The binder covered a largely helical surface of ORF046, where nonpolar side chains lay among charged ones, along with the target's N-terminal loop. It was a 92-residue minibinder that made most of its contacts through helices 2 and 3. All structures and binding effects here were predicted by a model, and experiments might show something different.

Target sequence: MTEYNYNELLKTKKEVENSLRKEVINAVVDSVNQPPHYQFGKFSANVIIELVGKTYKSASVFYHVGNALKYLMRAPRKNGLEDLKKAKQSVEFAIECWEDKR

Starting binder, the first lead: SDEEELEEIERQIEEDFAKARALAARGGGENEKKAPTVFLLTFITLLLVQILRIVREEKEEAGEPSPFLDDAIEILETAIANLQILIAEELQ

Backbone model:
């Protein structure tokens, strides 16, 4: 694994923080005003996945990160061991895409 | 308090980044493959913590119950806890 990829992730911390605040506020406001998908059950999971997706420039990396988030957000926790294994596998696929820079 | 909890999680995040960096520097075999996994899991955790802080701030400013914001908080807390478990297991 190259440190270049990690340094890019770390350098975005402040950028991510400022951009993320605006996007979170917009998502919250949209959910209150026009909430069909965001108020029922899976709303918050999908919104969170979309917010994270705005920080990634690669569609293939985001696809696998999104799958990982889906597994991480599941309840109940007892079935979570299998979901944790799937989340880890999804992260590993995202890393393969990142290293290929496709 | 909620903020003290987040600050403790953020301290753990910084430690986990440092541990992942140390793993990458040692290289070789299992450690070389684990470092990228720990980095990405930790970065995702950082993103979720920032979202959680903002959602909690919006809930406090609203000053009234919000099932919508409570649901978002529960989901975020669950994902963060699961990420911390995965990161700890990788660092074993």
């Amino acid at each position: 694994m190259t440190e270049y990829n990690y340094n890019e992730l770390l350098k975005t911390k402040k950028e991510v923080e400022n951009s993320l605040r605006k996007e979170v506020i917009n998502a919250v406001v949209d959910s209150v005003n026009q909430p069909p998908h965001y108020q029922f059950g899976k709303f918050s999971a999908n919104v969170i996945i979309e917010l994270v997706g705005k920080t990634y420039k690669s569609a293939s990396v985001f696809y696998h990160v999104g799958n990982a988030l889906k597994y991480l957000m599941r309840a109940p926790r007892k079935n979570g061991l299998e979901d944790l294994k799937k989340a880890k596998q999804s992260v590993e696929f995202a890393i393969e895409c990142w290293e290929d820079k496709r | 308090s909620d903020e003290e909890e987040l600050e403790e999680i953020e301290r753990q995040i910084e430690e986990d980044f440092a541990k992942a960096r140390a793993l990458a520097a040692r290289g070789g075999g299992e450690n070389e493959k684990k470092a990228p996994t720990v980095f990405l899991l930790t970065f995702i955790t950082l993103l979720l913590v920032q979202i959680l802080r903002i959602v909690r701030e919006e809930k406090e400013e609203a000053g009234e119950p919000s099932p919508f914001l409570d649901d978002a908080i529960e989901i975020l807390e669950t994902a963060i806890a699961n990420l911390q478990i995965l990161i700890a297991e990788e660092l074993q």

## Mutant 1: D71H

From what the model said, D71H likely had no effect on binding. On helix 3, the aspartate had only grazed target G41 and S44. Histidine settled against target G41, apparently too small a gain to matter, and the starting design remained the current lead.

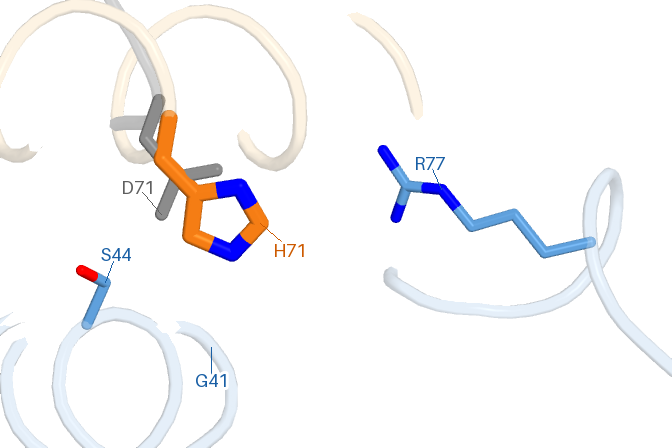
D71H near target G41, S44 and R77, with the old side chain gray, the new one orange and target residues blue. Each close-up shows one of several predicted models, with close polar atoms joined by dashes; only those that persist from model to model count as bonds in the text.

## Mutant 2: P36A and F68I

For P36A with F68I, predicted binding was steady. On helix 2, alanine lost proline's contact with target M1, kept I95 and made a backbone hydrogen bond to Y6. On helix 3, isoleucine retained target S31 and F43 and added Q39. Neither edit was kept.

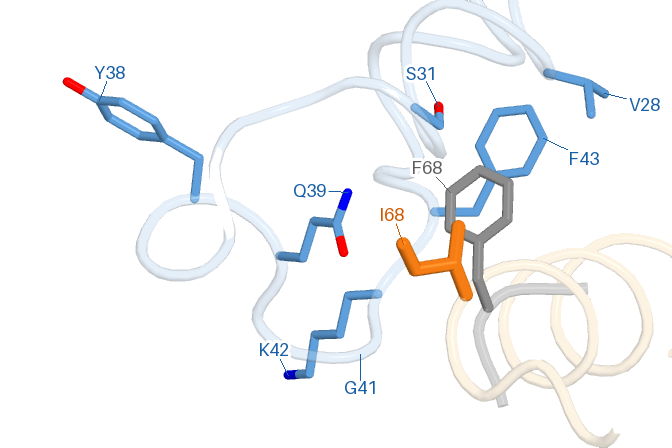
F68I beside target S31, Q39 and F43.

## Mutant 3: I75L

With I75L, modelled binding improved. Isoleucine on helix 3 had rested on target S44 and M73, and leucine also reached A45 and I48. Moving the branch point farther from the backbone probably fitted the same nonpolar bulk more closely to this patch. This mutant became the current lead.

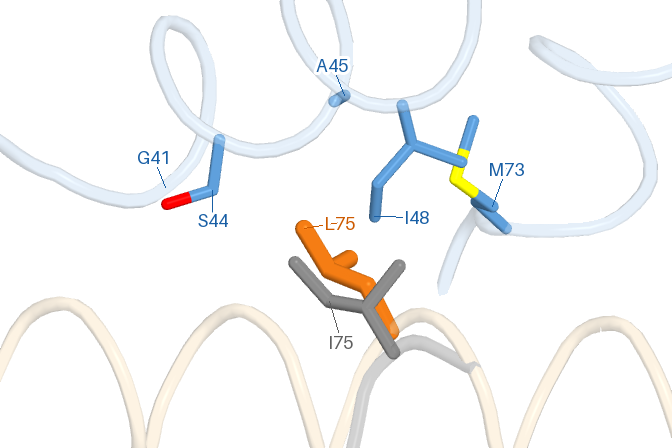
I75L against target S44, A45, I48 and M73.

## Mutant 4: A72M

Per the model, A72M probably boosted affinity for the target. The helix 3 alanine had scarcely reached target S44 and I48, whereas methionine lay against S44 and V47, plausibly filling spare room. Nearby, binder F68 gained target A27 and V28. The edit was carried forward.

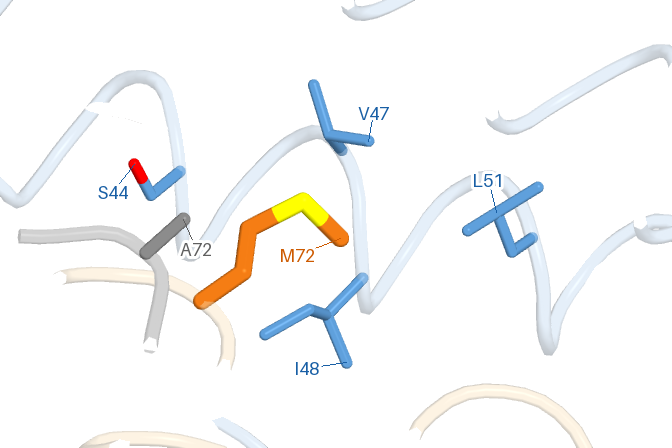
A72M beside target S44, V47 and I48.

## Mutant 5: L76Y

Carrying L76Y, the binder formed a predicted interaction far weaker than that of the current lead. Leucine on helix 3 had sat against target I48. The mutant could not be placed reliably, so crowding by the larger, more polar tyrosine was only an inference. Leucine stayed.

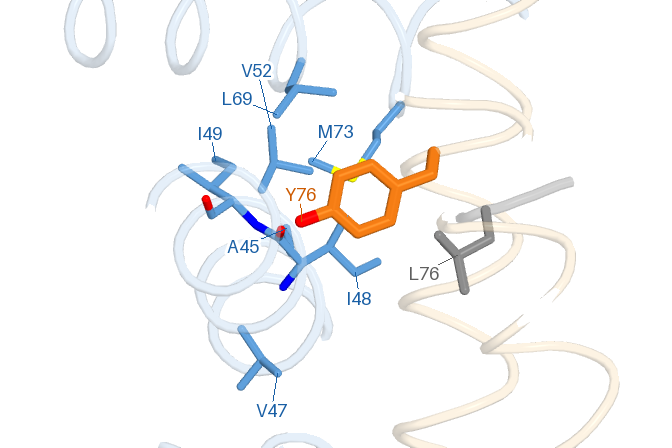
L76Y laid onto the earlier design's pose, near target I48, V52 and L69.

## Mutant 6: F68S

F68S had no appreciable effect on computed binding. The ring had spanned target A27, V28, S31, F43, S44 and V47, while serine met only S31 and F40. The contacts did not explain why losing so much packing cost so little. The current lead was unchanged.

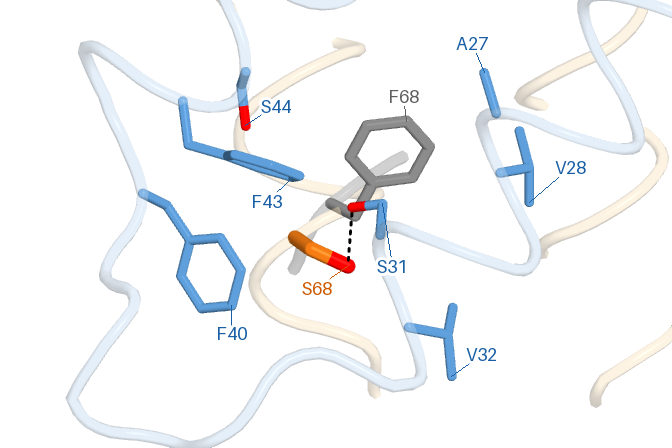
F68S among target V28, S31, F40 and F43.

## Mutant 7: I51D

From what the model said, I51D likely diminished binding. Isoleucine on helix 2 had touched target L20 and L51, but aspartate only skimmed the latter. A carboxylate is costly to strip of water and probably suited these leucines poorly. The edit was dropped.

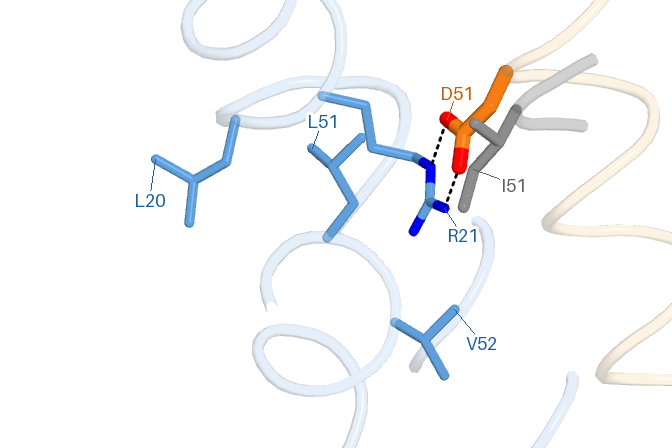
I51D near target L20 and L51.

## Mutant 8: E58D and L83Y

For E58D with L83Y, predicted binding was much lower. E58 on helix 2 had formed a salt bridge with target R21 and touched I25, while L83 on helix 3 had met target L72. No dependable bound structure emerged. A shorter acid or an oversized ring could have been responsible, and both edits were discarded.

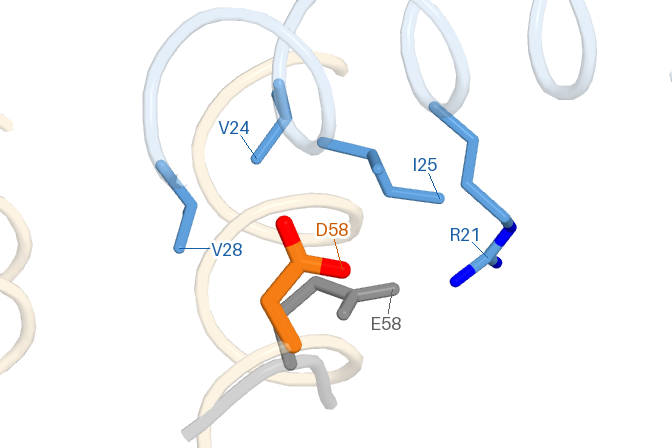
E58D laid onto the earlier design's pose, near target R21 and I25.

## Mutant 9: E14I

With E14I, modelled binding held steady. In the current lead, this helix 1 glutamate had no lasting target partner. Isoleucine found target Y6, but binder I44 lost target V65, and the changes may have offset each other. The edit was not retained.

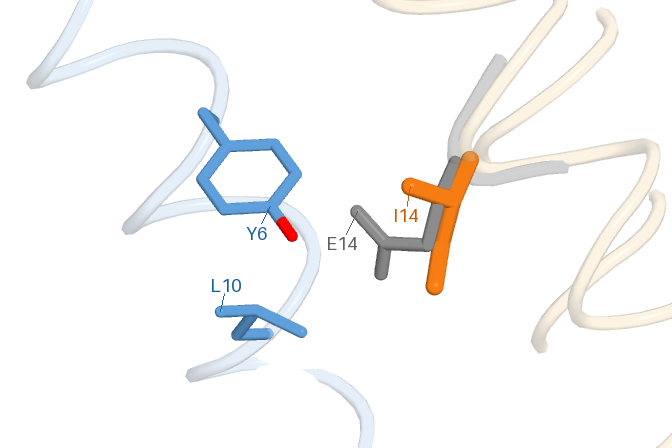
E14I beside target Y6 and L10.

## Mutant 10: L40M

Per the model, L40M probably raised affinity. Leucine on helix 2 had contacted target Y56, V91 and I95, and methionine exchanged Y56 for A94. Binder F39 also gained target Y4. The flexible, unbranched side chain may have followed the target helix more closely. This mutant became the current lead.

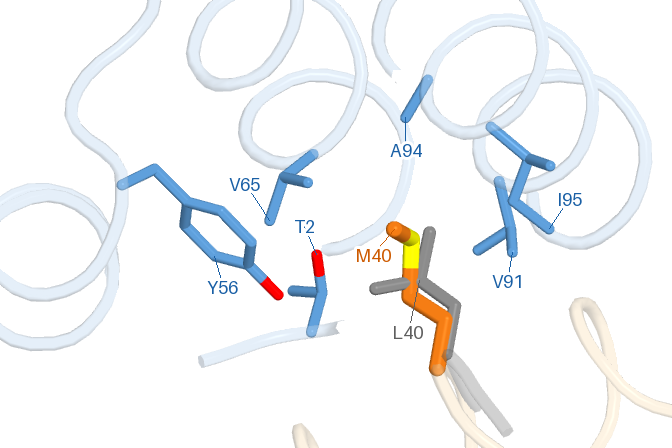
L40M among target Y56, V91, A94 and I95.

## Mutant 11: E32D

Carrying E32D, the binder formed a predicted interaction that matched that of the current lead. Neither acid at this helix 2 position engaged the target consistently, so shortening it presumably changed little. Glutamate was kept.

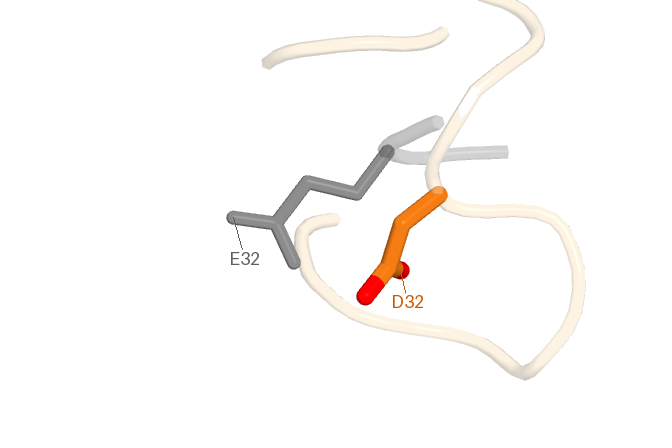
E32D, with no target residue close enough to be drawn.

## Mutant 12: F17V and Q50I

F17V and Q50I together improved computed binding. On helix 1, valine kept the ring's contact with target Y6 but lost L9. On helix 2, glutamine had only brushed the target, whereas isoleucine lay against target L9, K13 and E17. Lysine and glutamate have nonpolar stems that can accommodate such a side chain. Binder R21 also gained a salt bridge with target E3. Neither edit was tested alone, and both entered the current lead.

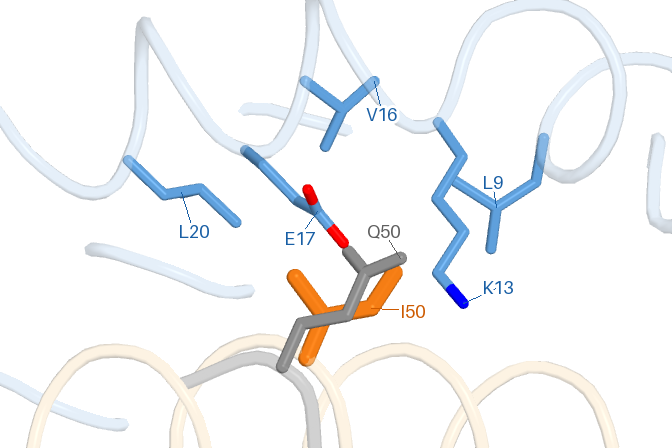
Q50I against target L9, K13 and E17.

## Mutant 13: T37R and E58V

From what the model said, T37R with E58V likely left binding unchanged. Arginine replaced a marginal threonine contact with packing against target I95 and a salt bridge to E92. Farther along helix 2, valine gave up the bridge to target R21 and contact with I25, meeting V24 instead. Gain and loss may have cancelled, and neither edit was kept.

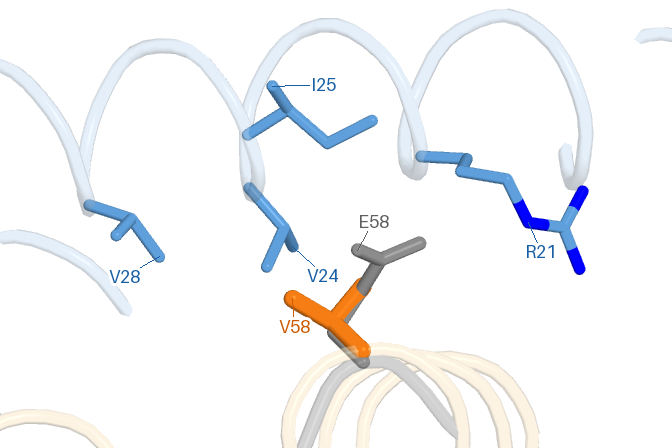
E58V near target R21, V24 and I25.

## Mutant 14: F68D

For F68D, predicted binding was lower. Aspartate hydrogen-bonded to target S31 and Y38 but abandoned most of the patch under the ring, including target V28, F43 and V47. Since serine had been tolerated in an earlier lead, lost bulk seemed an incomplete explanation, and the charge may have added a cost. The edit was dropped.

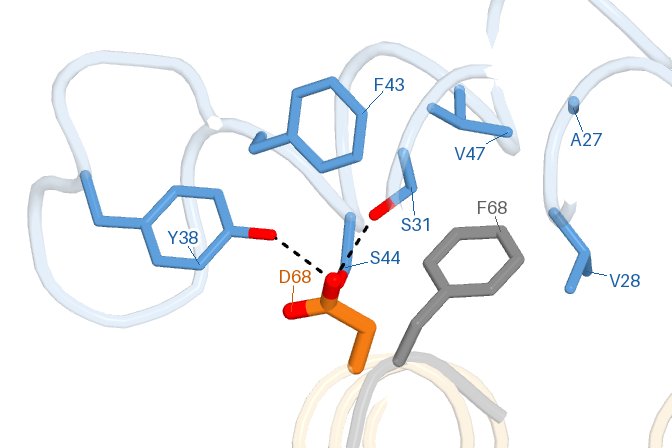
F68D among target S31, Y38, F43 and V47.

## Mutant 15: I54L and L69F

With I54L and L69F, modelled binding weakened. On helix 2, leucine kept target L20 and R21 but lost E17 and V24. On helix 3, phenylalanine met target V28 just as leucine had. Either reduced packing at 54 or extra bulk at 69 could have been the cause. The current lead stood.

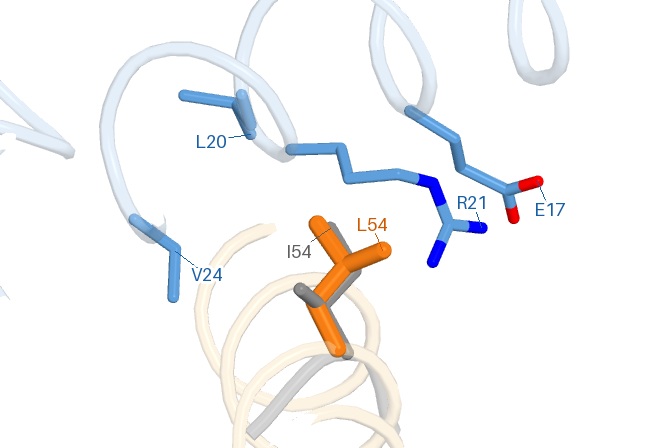
I54L beside target E17, L20, R21 and V24.

## Mutant 16: F68N

Per the model, F68N probably lowered affinity. Asparagine hydrogen-bonded to the backbone of target S31 and still touched F43, but lost A27, V28, F40 and V47. Binder R21 also lost its bridge to target E3. Because asparagine is neutral, charge alone could not account for the results at position 68. Phenylalanine stayed.

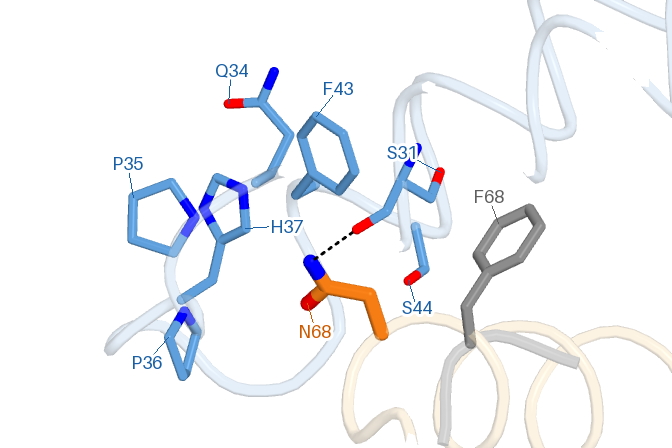
F68N near target S31, F43 and S44.

## Mutant 17: F39V and M40N

Carrying F39V and M40N, the binder formed a computed interaction about as strong as that of the current lead. Valine lost the ring's hold on target T2, E3 and Y4. Asparagine touched target T2 and I95, giving up methionine's contacts with Y4, Y56, V91 and A94. The contacts left this tolerance on helix 2 unexplained, and the pair was not adopted.

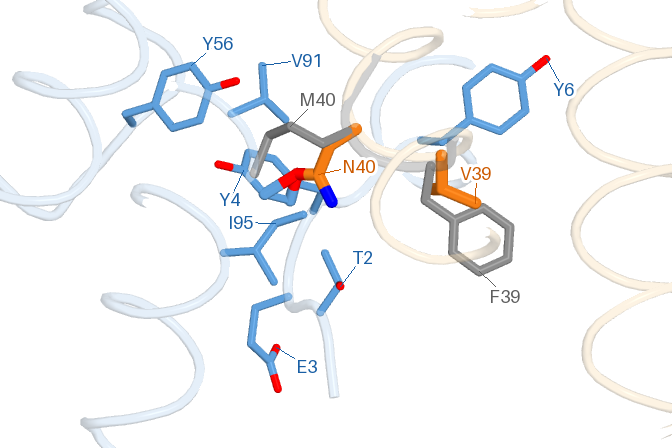
M40N and F39V near target T2, Y4, Y56 and I95.

## Mutant 18: F68N and D71E

F68N with D71E weakened predicted binding. Asparagine traded most of the ring's packing for hydrogen bonds to the target backbone at S31 and Q34. Glutamate kept aspartate's hydrogen bond to target G41 and shifted its packing from F40 to G41 and S44. It evidently did not make up for F68N, and both edits were dropped.

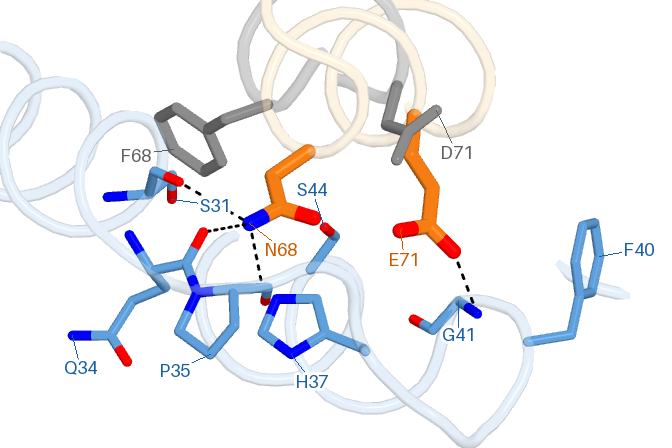
F68N and D71E near target S31, Q34, G41 and S44.

## The final design and the target's preferences

The best design overall was mutant 12, which carried F17V, L40M, Q50I, A72M and I75L. Its predicted binding was far better than that of the starting design.

Final binder: SDEEELEEIERQIEEDVAKARALAARGGGENEKKAPTVFMLTFITLLLVIILRIVREEKEEAGEPSPFLDDMIELLETAIANLQILIAEELQ

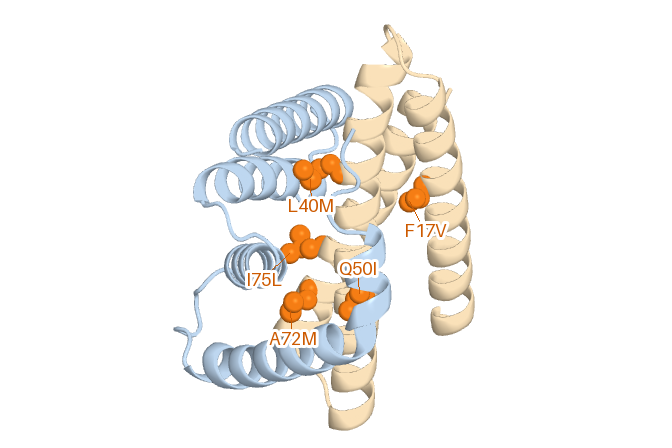
The final complex, with the target pale blue, the binder pale orange and side chains that differ from the start as orange spheres.

The predictions favored a well-fitted nonpolar face along binder helices 2 and 3. On helix 3, that meant methionine at 72 and leucine at 75 over target S44 to I48, with leucines retained at 76 and 83. On helix 2, it meant isoleucines at 51 and 54, facing target L51 and the stretch from E17 to V24, and isoleucine at 50, tested only with valine at 17. Methionine was preferred to leucine at 40, near target V91 and I95, although asparagine was tolerated there alongside F39V. Salt bridges to target E3, K13, R21 and K88 accompanied this face, but their individual worth was not established.

The predictions argued against aspartate at binder position 51, tyrosine at 76, and the pairs E58D with L83Y and I54L with L69F. At 68 they favored phenylalanine over aspartate or asparagine, despite the hydrogen bonds those offered, while isoleucine and serine had been acceptable in earlier leads.